# Substitutions in an antibody Fv against a bS18 acetyltransferase

The target is [ribosomal protein bS18]-alanine N-acetyltransferase from Secundilactobacillus.

Target sequence: MTTYKAQVLSNAALPPLAAACAVVAKRAYPVGAAWHLTGFQQDMAAAHRLYAVVRVEGQLLAYVGAIRVLDQVDITGVAVDPNYQRIGLAKKLMAALFAKLTAGTDVFLEVRAANWPARNLYCQVGFKPIGVRKDYYEHPDEDAVLMKLSI

Starting Fv, numbered sequentially along each chain: VH: DVQLVESGGGLVQPGGSRKLSCAASGFTFSYFGMHWVRQAPEMGLEWVAYINDDGSNKYYGDTVKGRFTISRDNPKNTLFLQMTSLRSEDTAMYYCARQVEGPSAKRIIFDYWGQGTSVTVSS VL: NIMLTQSPSSLAVSAGERVTMSCKSTQSLRLEGRYLNRLAWYQQKPGQSPKLLIYWGLLRESGVPDRFTGSGSGTDFTLTINSVQPEDLAVYYCHQDYGPLTFGGGTKLEIK

This is the structural model for those sequences.
């Protein structure tokens, strides 16, 4: 029985992950919605980044990327390989990320207003809606629901 | 090595037309939203237009809406700005600028700029 | 539209001195109680195109020296250069992406 473990990485441990994250993102997101290799390279070279990943036998299956400034964290992306979805990997990634955060830390994300599966998952994790940004997304144009969780 | 090279500027009379080009190299052009930003001596920097990665969305600044058209040719790595009904206040250095890539498109900031091409509208 | 007002319009300092410059917005650029604001700072050296220095009010772009610091929140923002170098001679612009994109008028930094 395969046990999936999430690992949180930062700083110099991030750049080696860029290609694997790009592969997972391309598989998981709609066409045109995912970062490519250069996007991950630029993000992982910048300060204040945290990633949670799940790997099995060296293969990256899922990630959550985040930016942490003081007691606030912005989730920048969540992706799970389609062949490994709906087995709780996104929840494991979030739990691992949250375990690195101090009490009182606020975590924020945005999600497409019509993406009820993702919105339901985030509510189950503990996020609550806090607002809407009009026409935030493209491909197609769509509002974002802003969500917040406090550690 | 990211490069953006603008061309097509020059002297044009009021009411005239001009098409600017921006040749991109050193990155996969079709992955990025692109912008035109202009700089006039008296008015500073002004955002002009945006086009998303596949060209399906376009947005314009209020001062150019209805007169300028942004477009791109992804196979040729080229961004365009078609300008019509030009006015003296359109006199500026025109830059193409690359929008920072991101899965959520949460930042509209410009990580690379070209050297610019000068447009002078004068009778 | 959101207007950005920069001050002073110009200043001159000696190398090694600390410099501050201001950008004020006509409305808050702060997202829902976050520290991060929709404001960026660009440097434009003579004869060159603008270069990104600071984004979201606080974060340095990769490769930007740590003498450059962004601060402030809401409507009031500051760019600080802790020990000015001769190569910092430039015009500095703030820019917001909270609403339709606008730039400040710039602050020209000269080295005595």
């Amino acid at each position: 029985m395969t046990t999936y473990k999430a690992q949180v990485l930062s700083n110099a441990a991030l750049p080696p992950l860029a290609a694997a994250c790009a592969v997972v993102a391309k598989r998981a997101y709609p066409v045109g919605a995912a970062w490519h290799l250069t996007g991950f390279q630029q993000d992982m070279a910048a300060a204040h980044r945290l990633y949670a990943v799940v790997r099995v036998e060296g293969q990256l299956l899922a990630y959550v990327g985040a930016i942490r400034v003081l007691d606030q964290v912005d989730i920048t992306g969540v992706a799970v390989d389609p062949n490994y979805q709906r087995i709780g990997l996104a929840k494991k990634l979030m739990a691992a990320l949250f375990a690195k955060l101090t009490a009182g830390t606020d975590v924020f994300l945005e999600v497409r207003a019509a993406n009820w599966p993702a919105r339901n998952l985030y509510c189950q994790v503990g996020f609550k809606p806090i607002g809407v940004r009009k026409d935030y997304y493209e491909h197609p144009d769509e509002d974002a629901v802003l969500m917040k969780l406090s550690i | 090595d990211v490069q953006l090279v603008e061309s097509g500027g020059g002297l044009v009379q009021p009411g005239g037309s001009r098409k600017l080009s921006c040749a991109a190299s050193g990155f996969t052009f079709s992955y990025f939203g692109m912008h035109w930003v202009r700089q006039a001596p008296e008015m500073g920097l002004e955002w002009v237009a945006y086009i998303n990665d596949d060209g399906s969305n376009k947005y314009y600044g209020d001062t150019v809406k209805g007169r300028f058209t942004i477009s791109r040719d992804n196979p040729k790595n080229t961004l365009f700005l078609q300008m019509t009904s030009l006015r003296s206040e359109d006199t500026a250095m025109y830059y193409c600028a690359r929008q920072v890539e991101g899965p959520s498109a949460k930042r509209i900031i410009f990580d690379y700029w070209g050297q610019g091409t000068s447009v002078t509208v004068s009778s | 539209n959101i207007m950005l007002t920069q001050s002073p319009s110009s200043l001159a300092v000696s190398a090694g001195e600390r410099v501050t410059m201001s950008c004020k917005s006509t409305q808050s650029l702060r997202l829902e109680g976050r520290y991060l604001n929709r404001l960026a700072w660009y440097q434009q050296k003579p004869g060159q195109s603008p270069k990104l220095l600071i984004y979201w009010g606080l974060l340095r772009e990769s490769g930007v020296p740590d003498r450059f610091t962004g601060s402030g929140s809401g409507t009031d923002f500051t760019l600080t250069i802790n020990s000015v170098q001769p190569e910092d001679l430039a015009v500095y612009y703030c820019h917001q992406d909270y609403g339709p994109l606008t730039f400040g008028g710039g602050t020209k930094l000269e080295i005595k």

Every structure and outcome here is computed, and no affinity has been measured.

## Light R34M

The predicted call on light R34M is far worse than the starting design, our first incumbent. Light Arg34, in CDR-L1, forms salt bridges with target Asp74 and Glu110 and rests against target Phe108. Methionine keeps a long side chain but has no charge to offer the carboxylates, and the variant cannot be placed reliably on the target. I take this to mean that the charge pairing helps anchor the Fv.

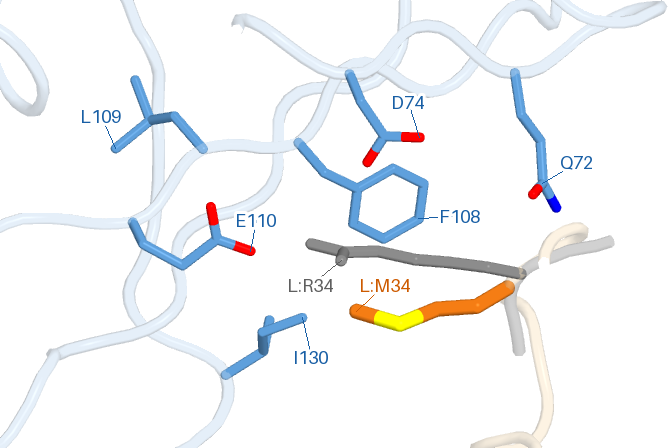
Light R34M on the earlier pose, with the old side chain gray, the new one orange and target residues, including Asp74, Phe108 and Glu110, blue. The close-ups each come from a single predicted structure, whose polar contacts are dashed; some don't hold up in repeat predictions, and the text doesn't count them.

## Heavy E101Y and light G33H

The predicted affinity of the heavy E101Y, light G33H variant comes out behind the incumbent's. Heavy Glu101, in CDR-H3, hydrogen-bonds to target Thr38 and the backbone of target His36 and Gly39, whereas tyrosine holds no lasting contact. Light Gly33 makes a backbone hydrogen bond to target Gln72, but in the variant's altered pose histidine meets target Ala33 instead. Either loss could be responsible.

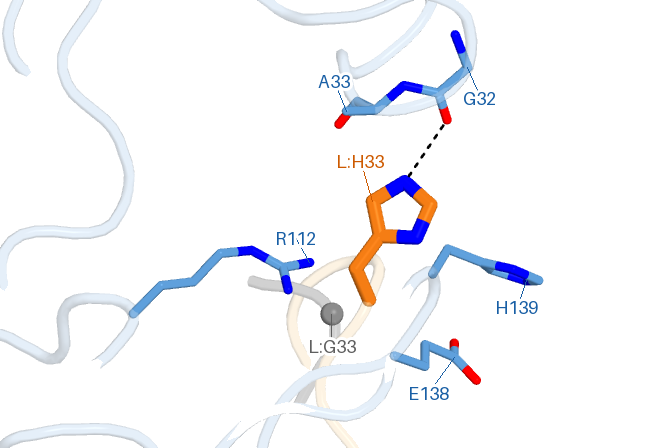
Light G33H near target Gly32 and Ala33, with the old binder overlaid on the new pose.

## Heavy Y31S

For heavy Y31S, we'd expect weaker binding than the incumbent's. Heavy Tyr31, in CDR-H1, lies against target His36. Serine keeps a hydroxyl but lacks the ring's reach and surface, so the contact disappears, and the pose changes too. The ring probably helps hold the heavy chain in position.

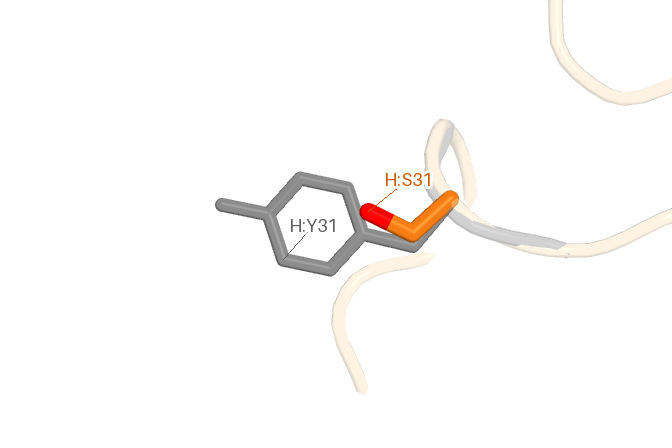
Heavy Y31S, with the old binder overlaid on the new pose and no target residue near enough to draw.

## Light Y35I

The predicted call on light Y35I is better, and this variant becomes the incumbent. Light Tyr35, in CDR-L1, covers target Leu70, Asp71 and Gln72 and hydrogen-bonds to that aspartate. Isoleucine gives up target Asp71 but keeps the packing against the other two, along with the backbone hydrogen bond to target Gln72. The bond to the aspartate appears dispensable here, though the contacts don't explain the gain.

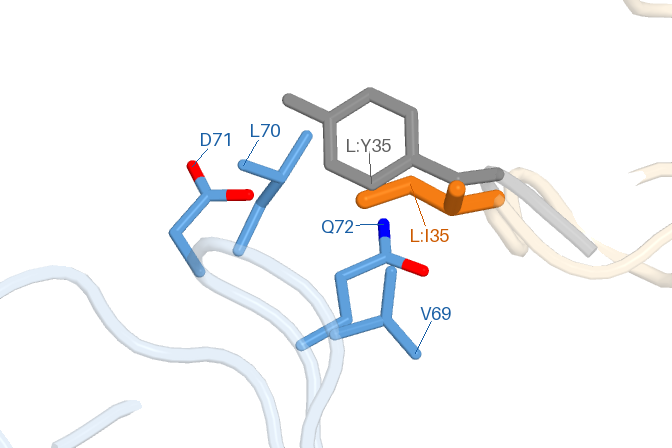
Light Y35I beside target Val69, Leu70, Asp71 and Gln72.

## Light R38Y

Set against the incumbent, the predicted affinity of light R38Y comes out even. Light Arg38, in CDR-L1, sits near target Arg133, and tyrosine replaces that meeting of positive charges with packing and a hydrogen bond. Elsewhere, heavy Tyr59 gains a hydrogen bond to target Asp141 while heavy Asn57 loses one to target Glu138. The local chemistry looks more comfortable, but with no net benefit the incumbent stays.

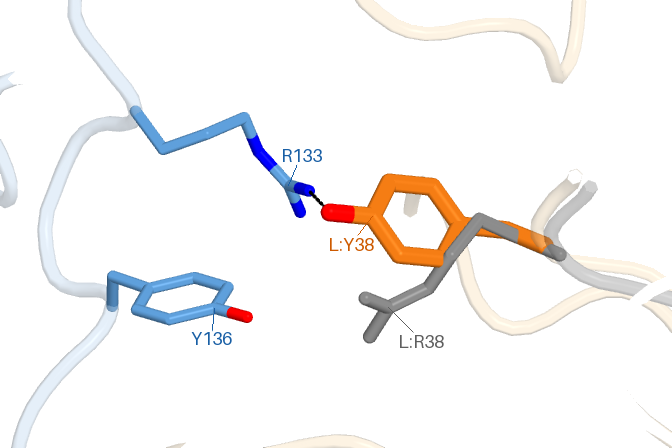
Light R38Y with target Arg133 and Tyr136.

## Heavy Y59R

For heavy Y59R, we'd expect binding on par with the incumbent's, and the substitution is not kept. Heavy Tyr59, in CDR-H2, only grazes target Asp141. Arginine could in principle pair with that carboxylate, but it forms no persistent contact, so little seems to be lost or gained.

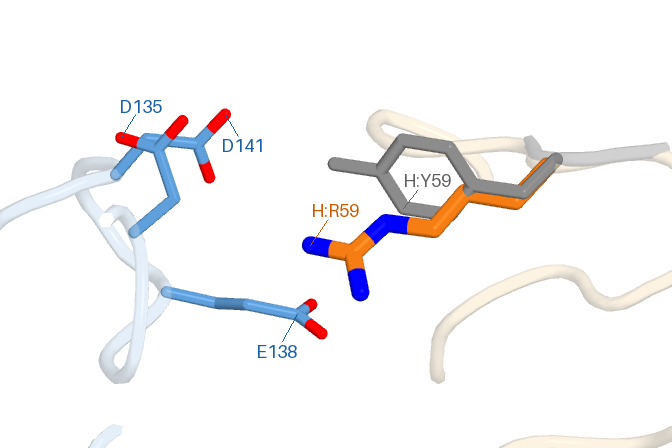
Heavy Y59R with target Asp135, Glu138 and Asp141.

## Heavy N57S and light Y55F

The predicted call on heavy N57S with light Y55F is worse. Heavy Asn57, in CDR-H2, hydrogen-bonds to both target Glu138 and Asp141, and the shorter serine keeps only the aspartate. Light Tyr55, a framework residue, hydrogen-bonds to target Arg49, which phenylalanine, lacking the hydroxyl, merely brushes. Both substitutions remove a polar interaction, and we can't apportion the cost.

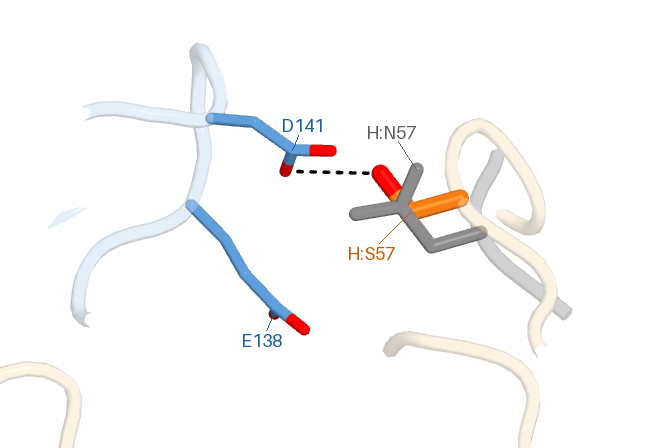
Heavy N57S with target Glu138 and Asp141.

## Heavy F32E and S56I, light G33F and L36I

With heavy F32E and S56I plus light G33F and L36I, predicted affinity comes out far behind the incumbent's. Three of the original residues make only glancing contacts: heavy Phe32 with target Thr38, heavy Ser56 with target His139, and light Leu36 with target Val69 and Asp74. Light Gly33 supplies the backbone bond to target Gln72. No dependable pose emerges for the variant. A bulky ring replacing glycine could distort CDR-L1, but that is only one of four suspects.

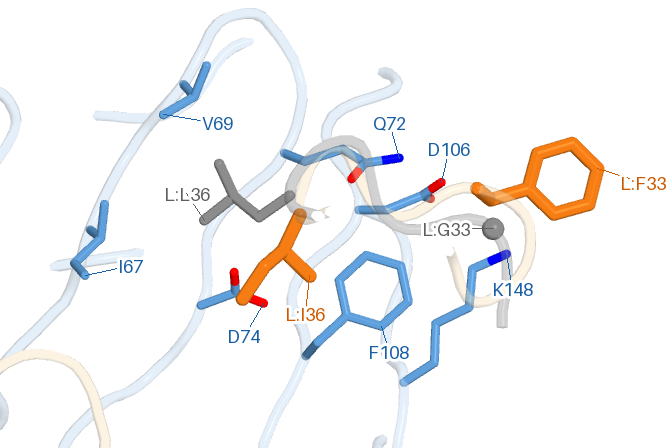
Light G33F and L36I on the earlier pose, near target Val69, Gln72, Asp74 and Phe108.

## Heavy D54A and S56G, light G33A and R34L

For heavy D54A and S56G with light G33A and R34L, we'd expect weaker binding than the incumbent's. The heavy substitutions remove marginal contacts with target His139. The pose changes, and light Ala33 skims target Tyr137 and Glu138 instead of bonding to target Gln72. Light Leu34 settles against target Tyr136 and Tyr137, without the arginine's salt bridges. This fits the idea of a charged anchor, although the other substitutions may contribute.

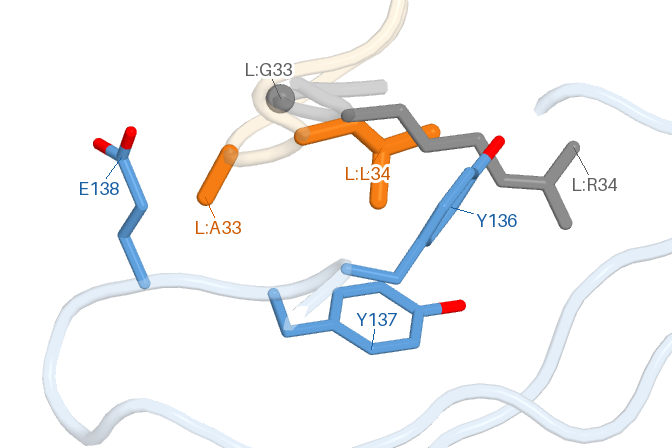
Light R34L and G33A near target Tyr136, Tyr137 and Glu138, with the old binder overlaid on the new pose.

## Heavy S104T

The predicted call on heavy S104T is no real difference, so the incumbent stands. Heavy Ser104, in CDR-H3, hydrogen-bonds to the backbone of target Thr76. Threonine also has a hydroxyl but maintains no target contact, which suggests that this bond contributes little.

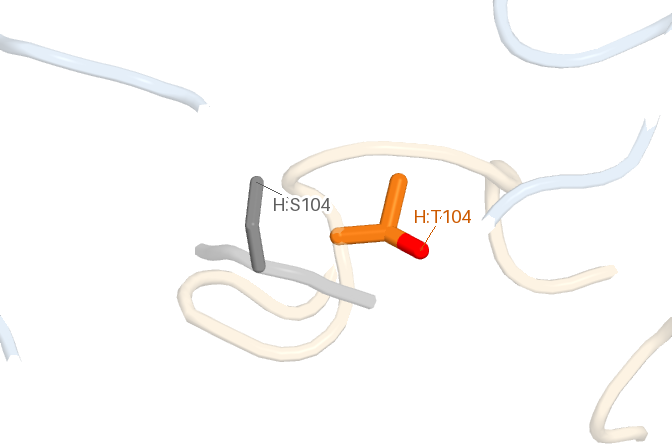
Heavy S104T, with the old binder overlaid on the new pose and no target residue within drawing range.

## Heavy P103S and light R34M

The predicted affinity of the heavy P103S, light R34M variant comes out far behind the incumbent's. Heavy Pro103, in CDR-H3, nestles against target Ala34 and Trp35, and light Arg34 bridges target Asp74 and Glu110. With both replaced, the modelled placement is again unreliable. Light R34M did that alone, so we learn little about the serine.

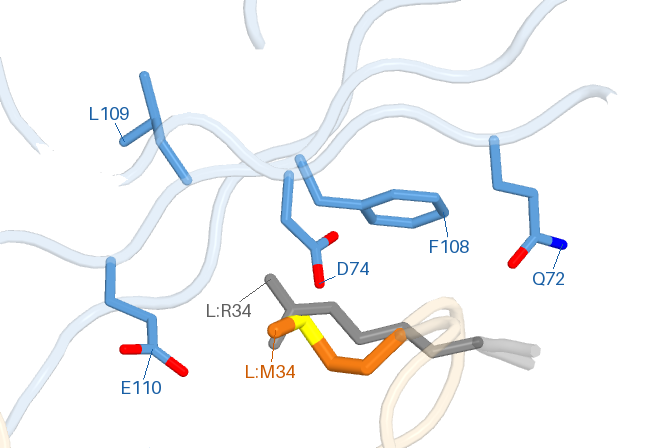
Light R34M with target Gln72, Asp74, Phe108 and Glu110.

## Heavy P103S and light L31D

For heavy P103S with light L31D, we'd expect stronger binding than the incumbent's, and both substitutions carry forward. Heavy Ser103 keeps the contact with target Trp35 but loses target Ala34. Light Leu31, in CDR-L1, leaned on target Arg133, whereas aspartate lies against target Leu146, near the like charge of target Glu110.

Neither change looks attractive locally, but other contacts shift around them. Heavy Ala105 now meets target Tyr136, and light Arg38 hydrogen-bonds to it. Heavy Lys106 trades its backbone bond to that tyrosine for a bond to the backbone of target Asp135. Removing proline may let CDR-H3 settle more favorably, though neither substitution is tested alone.

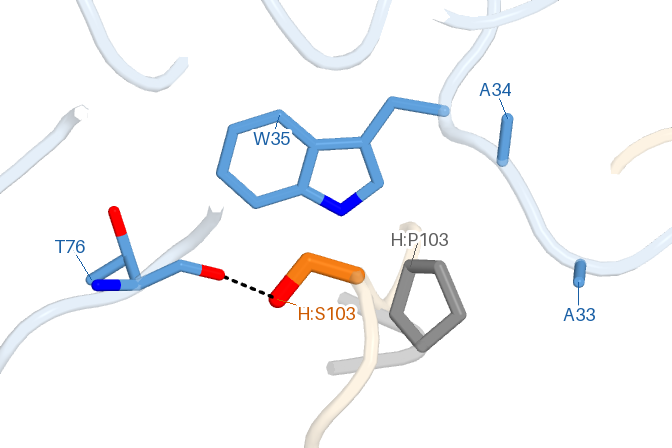
Heavy P103S with target Ala33, Ala34, Trp35 and Thr76.

## Heavy G102Y, light R30Q, I35Y and R38Y

The predicted call on heavy G102Y with light R30Q, I35Y and R38Y is better, and all four enter the incumbent. Heavy Gly102, in CDR-H3, scarcely reached target Trp35, while tyrosine packs against it and makes a backbone hydrogen bond. Light position 30 has no sustained contact either way. The restored light Tyr35 regains its bond to target Asp71 and adds contact with target Val69. Light Tyr38 again engages target Arg133, giving up the arginine's bond to target Tyr136.

Elsewhere, heavy Arg107 meets target Tyr136, light Leu36 meets target Asp74, and light Asp31 is no longer close to target Glu110. Added aromatic packing and fewer like-charge encounters may explain the gain, but no single substitution earns the credit. Earlier, light R38Y alone was neutral and isoleucine outdid tyrosine at light position 35, so context may matter.

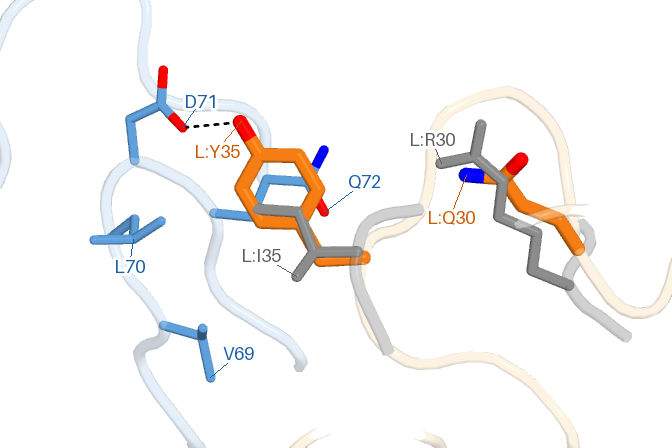
Light I35Y and R30Q, with target Val69, Leu70, Asp71 and Gln72.

## Heavy D54E and R98K

With heavy D54E and R98K, predicted affinity comes out far behind the incumbent's, and both are dropped. Heavy Asp54, in CDR-H2, and heavy Arg98, at the base of CDR-H3, only fleetingly touch target His139 and Gln42, respectively. Both replacements preserve charge, yet these contacts vanish and the pose changes. Such small losses hardly explain the result, so perhaps one or both original residues support loop shape.

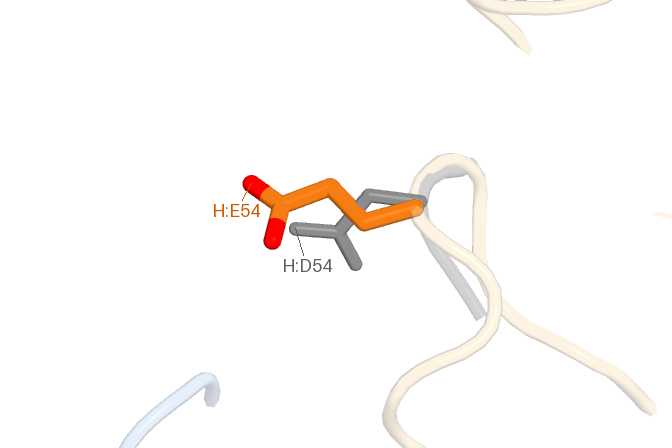
Heavy D54E, with the old binder overlaid on the new pose and no target residue close enough to show.

## What this target wants from a binder

The best design carries heavy G102Y and P103S and light R30Q, L31D and R38Y, with light Tyr35 back as it began. Its interface is modelled with confidence, and it is predicted to bind far better than the starting Fv.

Final sequence: VH: DVQLVESGGGLVQPGGSRKLSCAASGFTFSYFGMHWVRQAPEMGLEWVAYINDDGSNKYYGDTVKGRFTISRDNPKNTLFLQMTSLRSEDTAMYYCARQVEYSSAKRIIFDYWGQGTSVTVSS VL: NIMLTQSPSSLAVSAGERVTMSCKSTQSLQDEGRYLNYLAWYQQKPGQSPKLLIYWGLLRESGVPDRFTGSGSGTDFTLTINSVQPEDLAVYYCHQDYGPLTFGGGTKLEIK

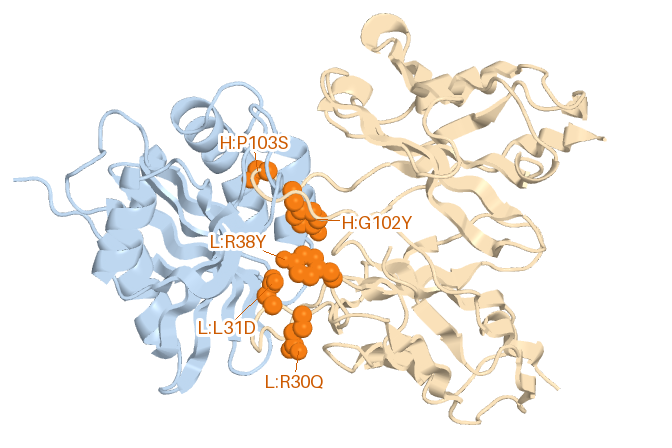
The final complex, with the target pale blue, the binder pale orange and side chains that differ from the start as orange spheres.

Above all, the predictions favor arginine at light 34, paired with target Asp74 and Glu110, and a ring at heavy 31 against target His36. Each is supported by a single substitution. Light 35 takes either isoleucine or tyrosine against target Leu70 and Gln72.

Evidence from combined substitutions is less direct. It favors keeping light Gly33 and the hydrogen-bonding side chains of heavy Glu101, heavy Asn57 and light Tyr55. It also favors heavy Tyr102 and Ser103 against target Trp35, light Asp31 beside target Leu146, and light Tyr38 against target Arg133. Heavy 59 and 104 tolerate the substitutions tried.

The predictions argue against neutralizing light 34, shrinking heavy 31 or adding bulk at light 33, though that last change was never tested alone. They also warn against treating heavy Asp54 and Arg98 as free positions just because they make so little contact.